The target is the molybdopterin biosynthesis enzyme from Corynebacterium, possibly a single domain of it.

Target sequence: MIVVDDRVASGARANRSGDRAVADLGEFVRVLGCTVVEETTQQVSQALDTALESGVDLVLTVGGTGLRTRSVTPECTAARIGMRVSGLETQILLRGLESTPSAGLSRGIVGIVDRGDRRTLIVNAAGSRGAVADAVAVVGPLIGSITEQL

Starting minibinder sequence: SAMSLEEILAAMSPEDAAEARAILQKPYPSFAELIRLIELLMEAAKDGGSFTIIIVFEPDRGERRRQ

All structures and outcomes here are computed predictions, and none has been checked by experiment.

## Round 1: E43D, V56R, F57L

In the binder's third helix, Glu43 has no lasting contact with the target. On the binder's strand, Val56 lies against the target's Leu32, Gly33, Ala51 and Val56, while Phe57 meets target Val29, Val31, Leu58 and Leu60.

The modelled interface improves, and all three substitutions enter the parent sequence. Arg56 keeps the backbone pairing and most of the nonpolar contact, adding hydrogen bonds to target Ser54 and the Leu32 backbone. Leu57 gives up Leu60, and Asp43 stays clear of the target. Arginine's long stem and polar tip plausibly suit this partly polar site, though the credit cannot be divided.

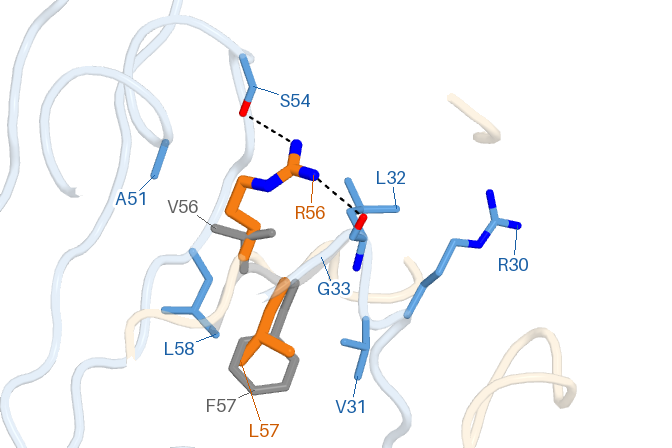
V56R and F57L near target Val31, Leu32, Ser54 and Leu58, with old side chains gray, new ones orange and target residues blue. Here and below, any dashes link polar atoms that lie close in one sampled model; the text counts only contacts that most of the models share.

## Round 2: I54A, R56Q

Both substitutions fall on the binder's strand, where Ile54 reaches target Ala47 and Leu48, and Arg56 hydrogen-bonds to target Ser54.

The predicted effect is negative. Ala54 retains only its backbone bond to target Thr35, and Gln56 lacks arginine's extra hydrogen bonds. The binder also settles differently, and its Met3 no longer pairs with target Val36. Alanine probably leaves a hydrophobic space unfilled, although glutamine may share the blame.

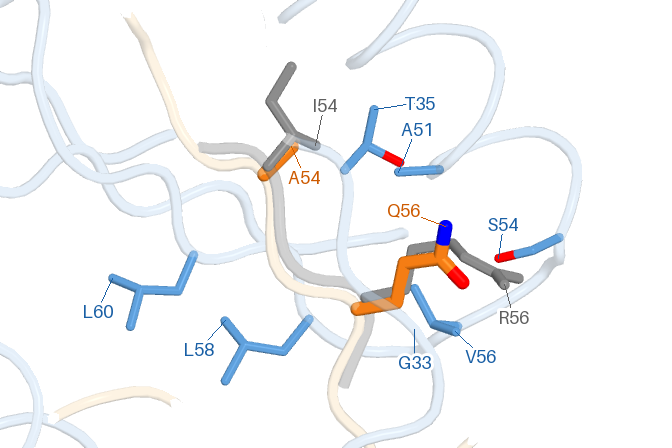
I54A and R56Q beside target Thr35, Ala51, Ser54 and Leu60.

## Round 3: F51M

Phe51, at the start of the binder's strand, rests against target Val36.

The modelled interface is essentially unchanged, so the parent sequence keeps phenylalanine. Met51 touches Val36 and also target Val37, suggesting that a flexible nonpolar chain can stand in for the ring.

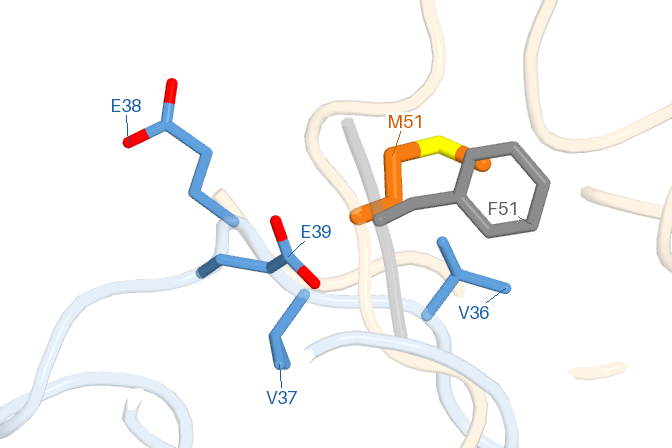
F51M alongside target Val36, Val37 and Glu38.

## Round 4: A2M, I35N

Near the binder's N-terminus, Ala2 only grazes the target around Val36. Ile35, in the third helix, sits against target Ala133 and Val136.

With this pair, the modelled interface deteriorates. Met2 reaches target Glu38, but Asn35 loses the helix contacts, and the binder moves, loosening its Met3, Leu5 and Ile8 from target Cys34 and Val36. A polar amide is probably a poor match for the nonpolar patch that isoleucine covers, though neither substitution is tested alone.

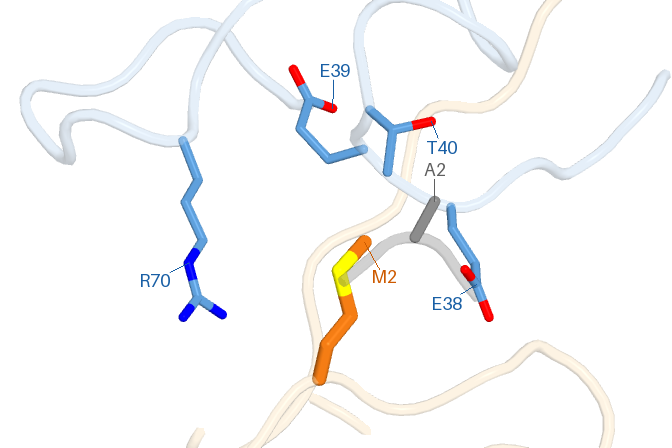
A2M near target Glu38, Glu39 and Thr40, with the old binder laid onto the new pose.

## Round 5: F31P

Phe31 lies at the start of the binder's third helix and touches target Val136 and Gly140.

Here the predicted effect is positive, and Pro31 is carried forward. It contacts a different patch, target Leu25, Gly26 and Phe28, while the binder's Ile38 gains target Val62 and Met42 regains Gly127. Proline is well tolerated in a helix's first turn, and its compact ring may let this helix seat more closely.

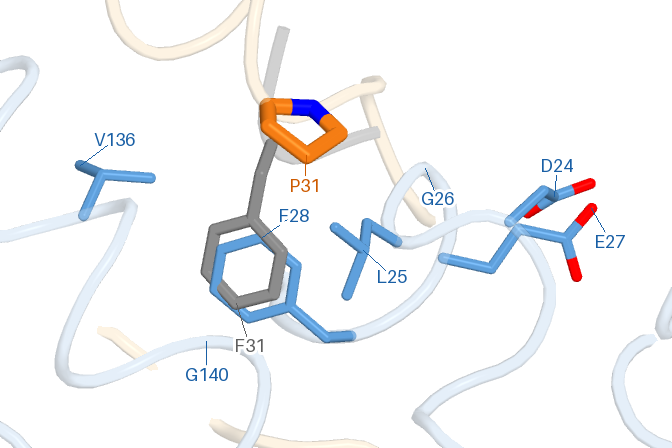
F31P among target Leu25, Gly26, Phe28 and Val136.

## Round 6: R56K

On the binder's strand, Arg56 lies along target Leu32, Ala51 and Val56, with hydrogen bonds to Ser54 and the Leu32 backbone.

The predicted effect is neutral, and arginine stays. Lys56 preserves the strand pairing and nonpolar contacts without those extra hydrogen bonds. They therefore seem dispensable, at least when the side chain remains long and positively charged.

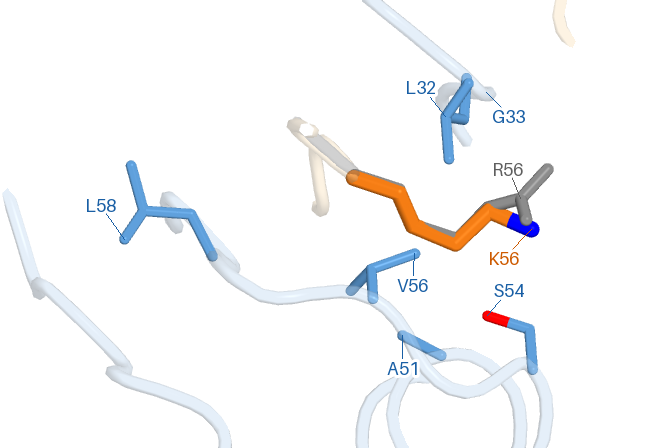
R56K next to target Leu32, Ala51, Ser54 and Val56.

## Round 7: A2P, I54F

The binder's N-terminal Ala2 is only marginally engaged, while Ile54 on the strand touches target Ala47.

The modelled interface deteriorates. Pro2 meets target Val37, and Phe54 spreads across target Val37, Val44, Ala47, Leu48 and Thr61, yet the binder's Arg56 loses its extra hydrogen bonds. Broader contact does not guarantee a better fit: the ring may crowd this site, or proline may disturb the N-terminal segment.

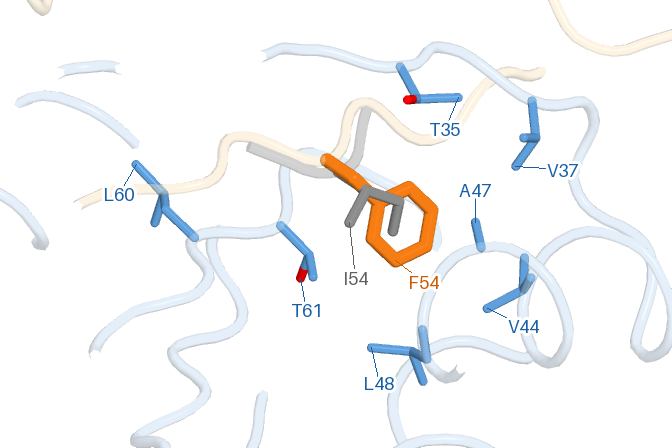
I54F surrounded by target Val37, Val44, Ala47, Leu48 and Thr61.

## Round 8: P29V, I55L

Pro29, in the loop before the binder's third helix, brushes target Gly26, Glu27 and Val29. Ile55, mid-strand, contacts target Cys34 and Leu60.

The predicted effect is strongly positive, and both substitutions join the parent sequence. Binder Val29 forms backbone hydrogen bonds with target Phe28 and Val29, while Leu55 keeps isoleucine's partners. Elsewhere, binder Lys26 gains a salt bridge to target Glu27, and Ser1 pairs with target Glu38. Replacing proline supplies a backbone NH, which could explain the loop's new attachment, although a contribution from leucine cannot be excluded.

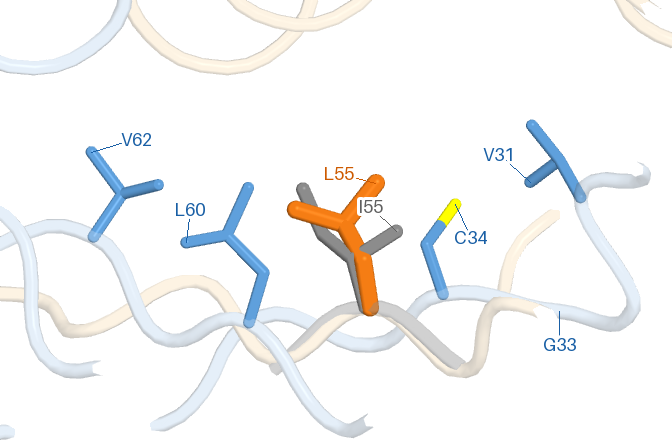
I55L near target Val31, Cys34, Leu60 and Val62.

## Round 9: M42Y, P59T

Met42, in the binder's third helix, nestles against target Val62, Gly127 and Ser128. Pro59 ends the strand beside target Asp57, Ile143 and Thr147.

The modelled interface deteriorates sharply, despite new hydrogen bonds from Tyr42 to the target's Gly127 backbone and from Thr59 to target Asp57. The binder's Ser1 pairing, Lys26 salt bridge and Pro31 contact with target Leu25 all disappear. Such distant losses suggest a wider disturbance, perhaps because a rigid aromatic ring fits poorly where methionine can bend, but Thr59 could also contribute.

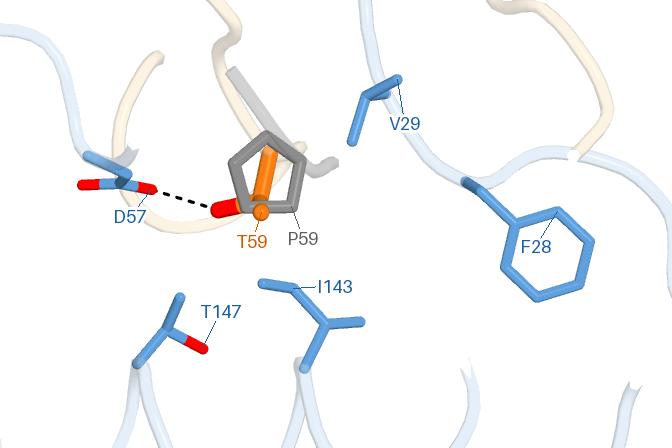
P59T beside target Asp57, Ile143 and Thr147.

## Round 10: I8V, I53V, D60H

Ile8, in the binder's first helix, touches target Thr35 and Val36. Ile53 pairs with target Val62 through its backbone, and Asp60, just past the strand, skims target Phe28.

Overall the predicted effect is negligible, and none is retained. Val8 loses Thr35, Val53 keeps the pairing, and His60 leans on Phe28 and hydrogen-bonds to the backbone there and at target Glu27. Either these positions are tolerant or small gains and losses cancel.

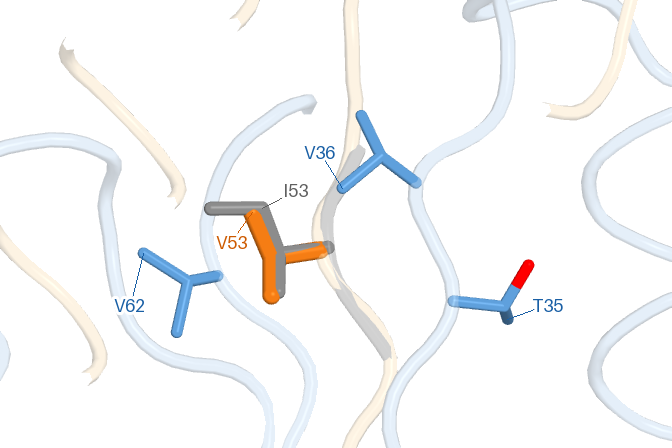
I53V near target Thr35, Val36 and Val62.

## Round 11: E33F, I54T, E58L

Glu33, in the binder's third helix, sits near the like-charged target Glu27. On the strand, Ile54 touches target Ala47, and Glu58 forms a salt bridge with target Arg118 while lying against Leu32 and Asp57.

The predicted effect is negative. Phe33 removes the like-charge pairing but finds no partner, Thr54 loses Ala47, and Leu58 cannot make the salt bridge. The losses on the strand probably outweigh any relief from repulsion.

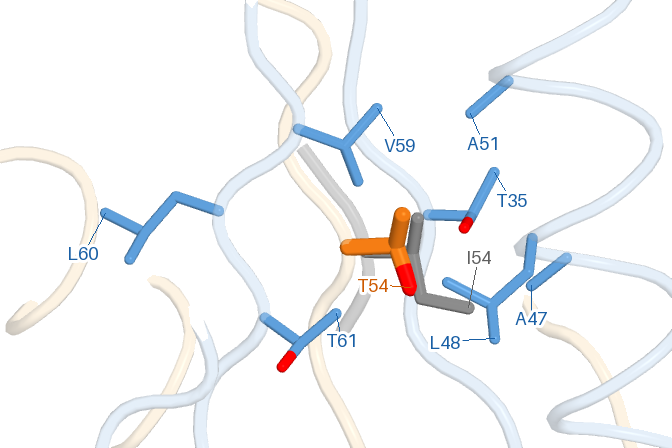
I54T facing target Thr35, Ala47, Leu48 and Ala51.

## Round 12: Y28R, L55A, E58F

The binder's loop residue Tyr28 covers target Glu27, Val29 and Arg30. On the strand, Leu55 touches target Cys34 and Leu60, and Glu58 is paired with target Arg118.

Together, these substitutions make the modelled interface deteriorate. Arg28 hydrogen-bonds to the Glu27 backbone but loses Arg30, and Ala55 keeps only its backbone pairing. Phe58 adds contact with target Gly55 and Val56 at the cost of the salt bridge. A gap left by alanine and the missing charge pair are both plausible causes.

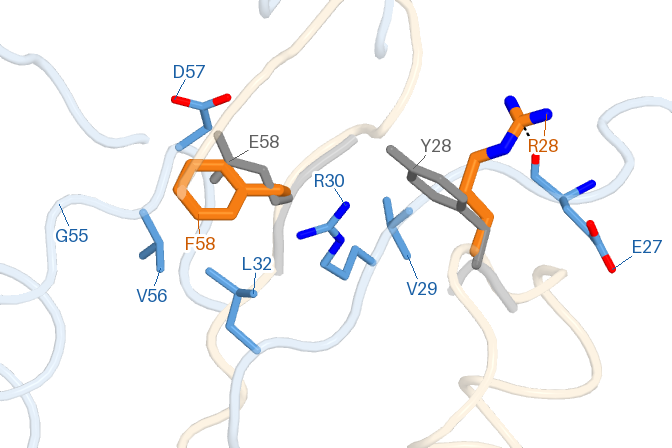
Y28R and E58F with target Glu27, Val29, Arg30, Leu32 and Asp57.

## Round 13: S4N

Ser4, just before the binder's first helix, has no persistent target partner.

The modelled interface holds steady, and serine remains. Asn4 comes only faintly into contact with target Cys34. The binder's Ser1 loses its bond to target Glu38, which suggests that this terminal bond matters little by itself.

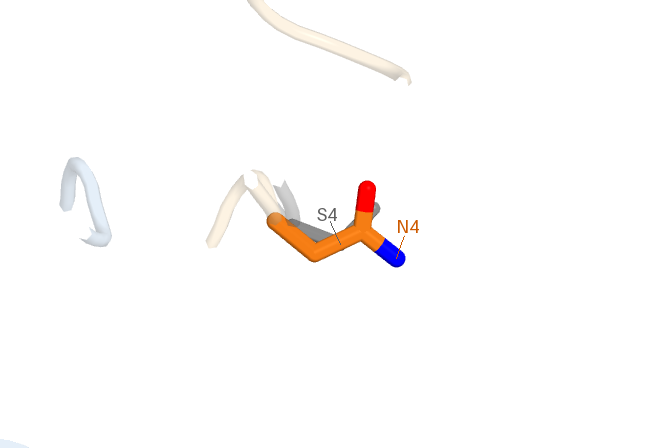
S4N, with no target residue close enough to be drawn.

## Round 14: Y28R, L57R, D60T

Binder Tyr28 lies over target Glu27, Val29 and Arg30, and Asp60 hardly reaches target Phe28. On the strand, Leu57 sits among target Val31, Leu58 and Leu60 and pairs with the Leu58 backbone.

This time the predicted effect is strongly negative, and the binder changes position. Arg57 abandons the hydrophobic cluster for target Asp57 and Thr147, while Arg28 and Thr60 touch only Glu27. The other end of the strand takes new backbone partners, suggesting a slip in register. The cost of burying a charge at position 57 is the likeliest cause, though it is not isolated.

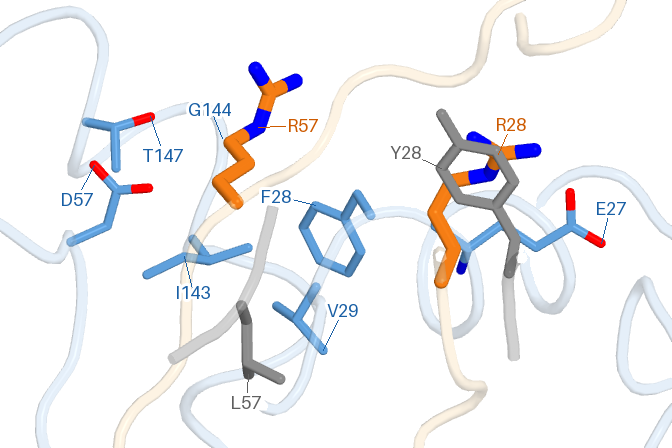
L57R and Y28R near target Glu27, Phe28, Asp57 and Thr147, with the old binder laid onto the new pose.

## Round 15: K26F, L34A, E39K

The binder's loop residue Lys26 forms a salt bridge with target Glu27. In the third helix, Leu34 touches target Phe28, and Glu39 forms a salt bridge with target Arg129.

The modelled interface deteriorates greatly. Neither Phe26 nor Ala34 keeps a steady contact, and Lys39 remains against Arg129 with its charge reversed. Each substitution removes a favorable interaction, so the damage may be cumulative.

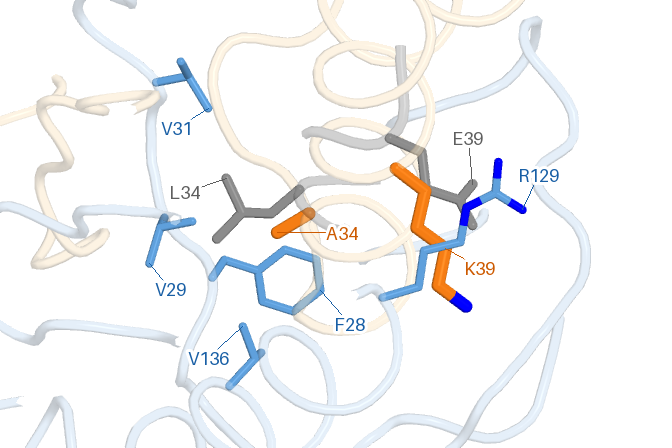
L34A and E39K with target Phe28, Val31, Arg129 and Val136.

## Round 16: F51M

In the current parent sequence, the strand residue Phe51 contacts target Val36, Val37 and Glu38.

As in round 3, the predicted effect is neutral, and phenylalanine is kept. Met51 reaches the same partners, supporting the idea that aromatic character is unnecessary here.

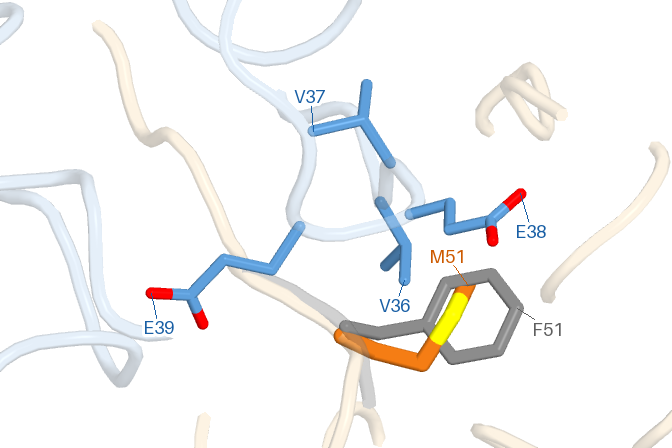
F51M against target Val36, Val37, Glu38 and Glu39.

## Round 17: G48K, P59S

Gly48, in the loop leading to the binder's strand, makes no regular target contact. Pro59 touches target Asp57, Ile143 and Thr147.

The modelled interface stays about level, so neither substitution is adopted. Lys48 finds no partner and Ser59 keeps only Ile143, while the binder's tail picks up target Gly144 and Glu148. Proline thus seems replaceable, which points tentatively to Tyr42 as the problem in round 9, although serine and threonine need not behave alike.

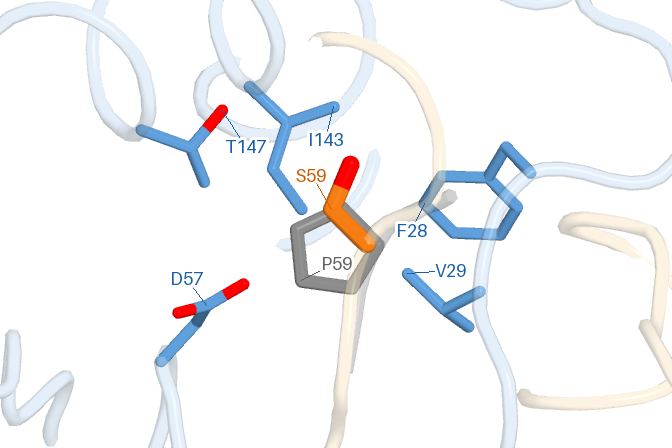
P59S near target Asp57, Ile143 and Thr147.

## Round 18: Y28R, I38V, E39R

The binder's Tyr28 again starts against target Glu27, Val29 and Arg30. In the third helix, Ile38 touches target Val62 and Val132, and Glu39 pairs with target Arg129.

The predicted effect is negative, leaving the parent sequence in place. Arg28 loses Arg30, Val38 keeps isoleucine's partners, and Arg39 puts a positive charge next to Arg129. Trading attraction for repulsion is a likely reason, consistent with round 15, but Y28R also appears only in unfavorable combinations.

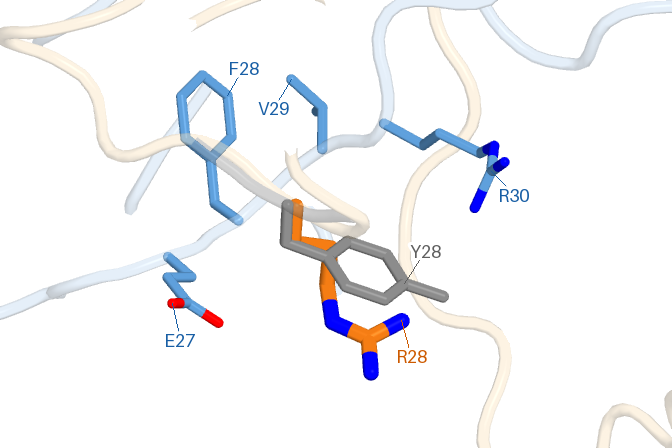
Y28R beside target Glu27, Phe28, Val29 and Arg30.

## The final design

The best design emerges from round 8. It carries P29V, F31P, E43D, I55L, V56R and F57L, and its confidently modelled interface is far better than the starting one.

Final sequence: SAMSLEEILAAMSPEDAAEARAILQKPYVSPAELIRLIELLMDAAKDGGSFTIILRLEPDRGERRRQ

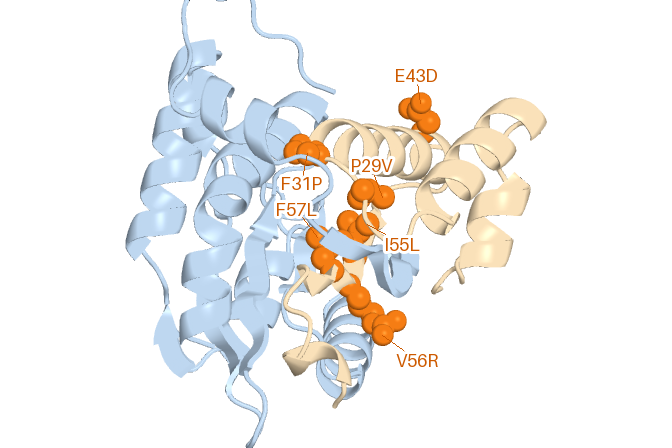
The whole final complex, with the target pale blue, the binder pale orange and side chains that differ from the start shown as orange spheres.

## What this target wants from a binder

The predictions favor a binder strand, here residues 51 to 59, that pairs with target strands on both sides, along Arg30 to Val37 and Leu58 to Val62. Medium-sized hydrophobic side chains suit its middle: isoleucine at 54 and leucine at 55 and 57. Binder position 51 accepts phenylalanine or methionine, 56 accepts arginine or lysine, and glutamate at 58 complements target Arg118.

Around the binder's third helix, the models favor a residue at 29 whose backbone can hydrogen-bond to target Phe28 and Val29, and proline at 31. Nonpolar side chains at 34, 35 and 38, with methionine at 42, cover the adjoining surface. Tyr28 is worth keeping, as are Lys26 opposite target Glu27 and Glu39 opposite target Arg129.

The predictions disfavor shrinking binder positions 54 or 55, placing a polar residue at 35 or 54, putting an aromatic ring at 42 or 54, and introducing positive charge at 39 or 57. These warnings come from combined substitutions, so each is an inference. Added contacts alone are a poor guide, since several variants gain them while the modelled interface deteriorates.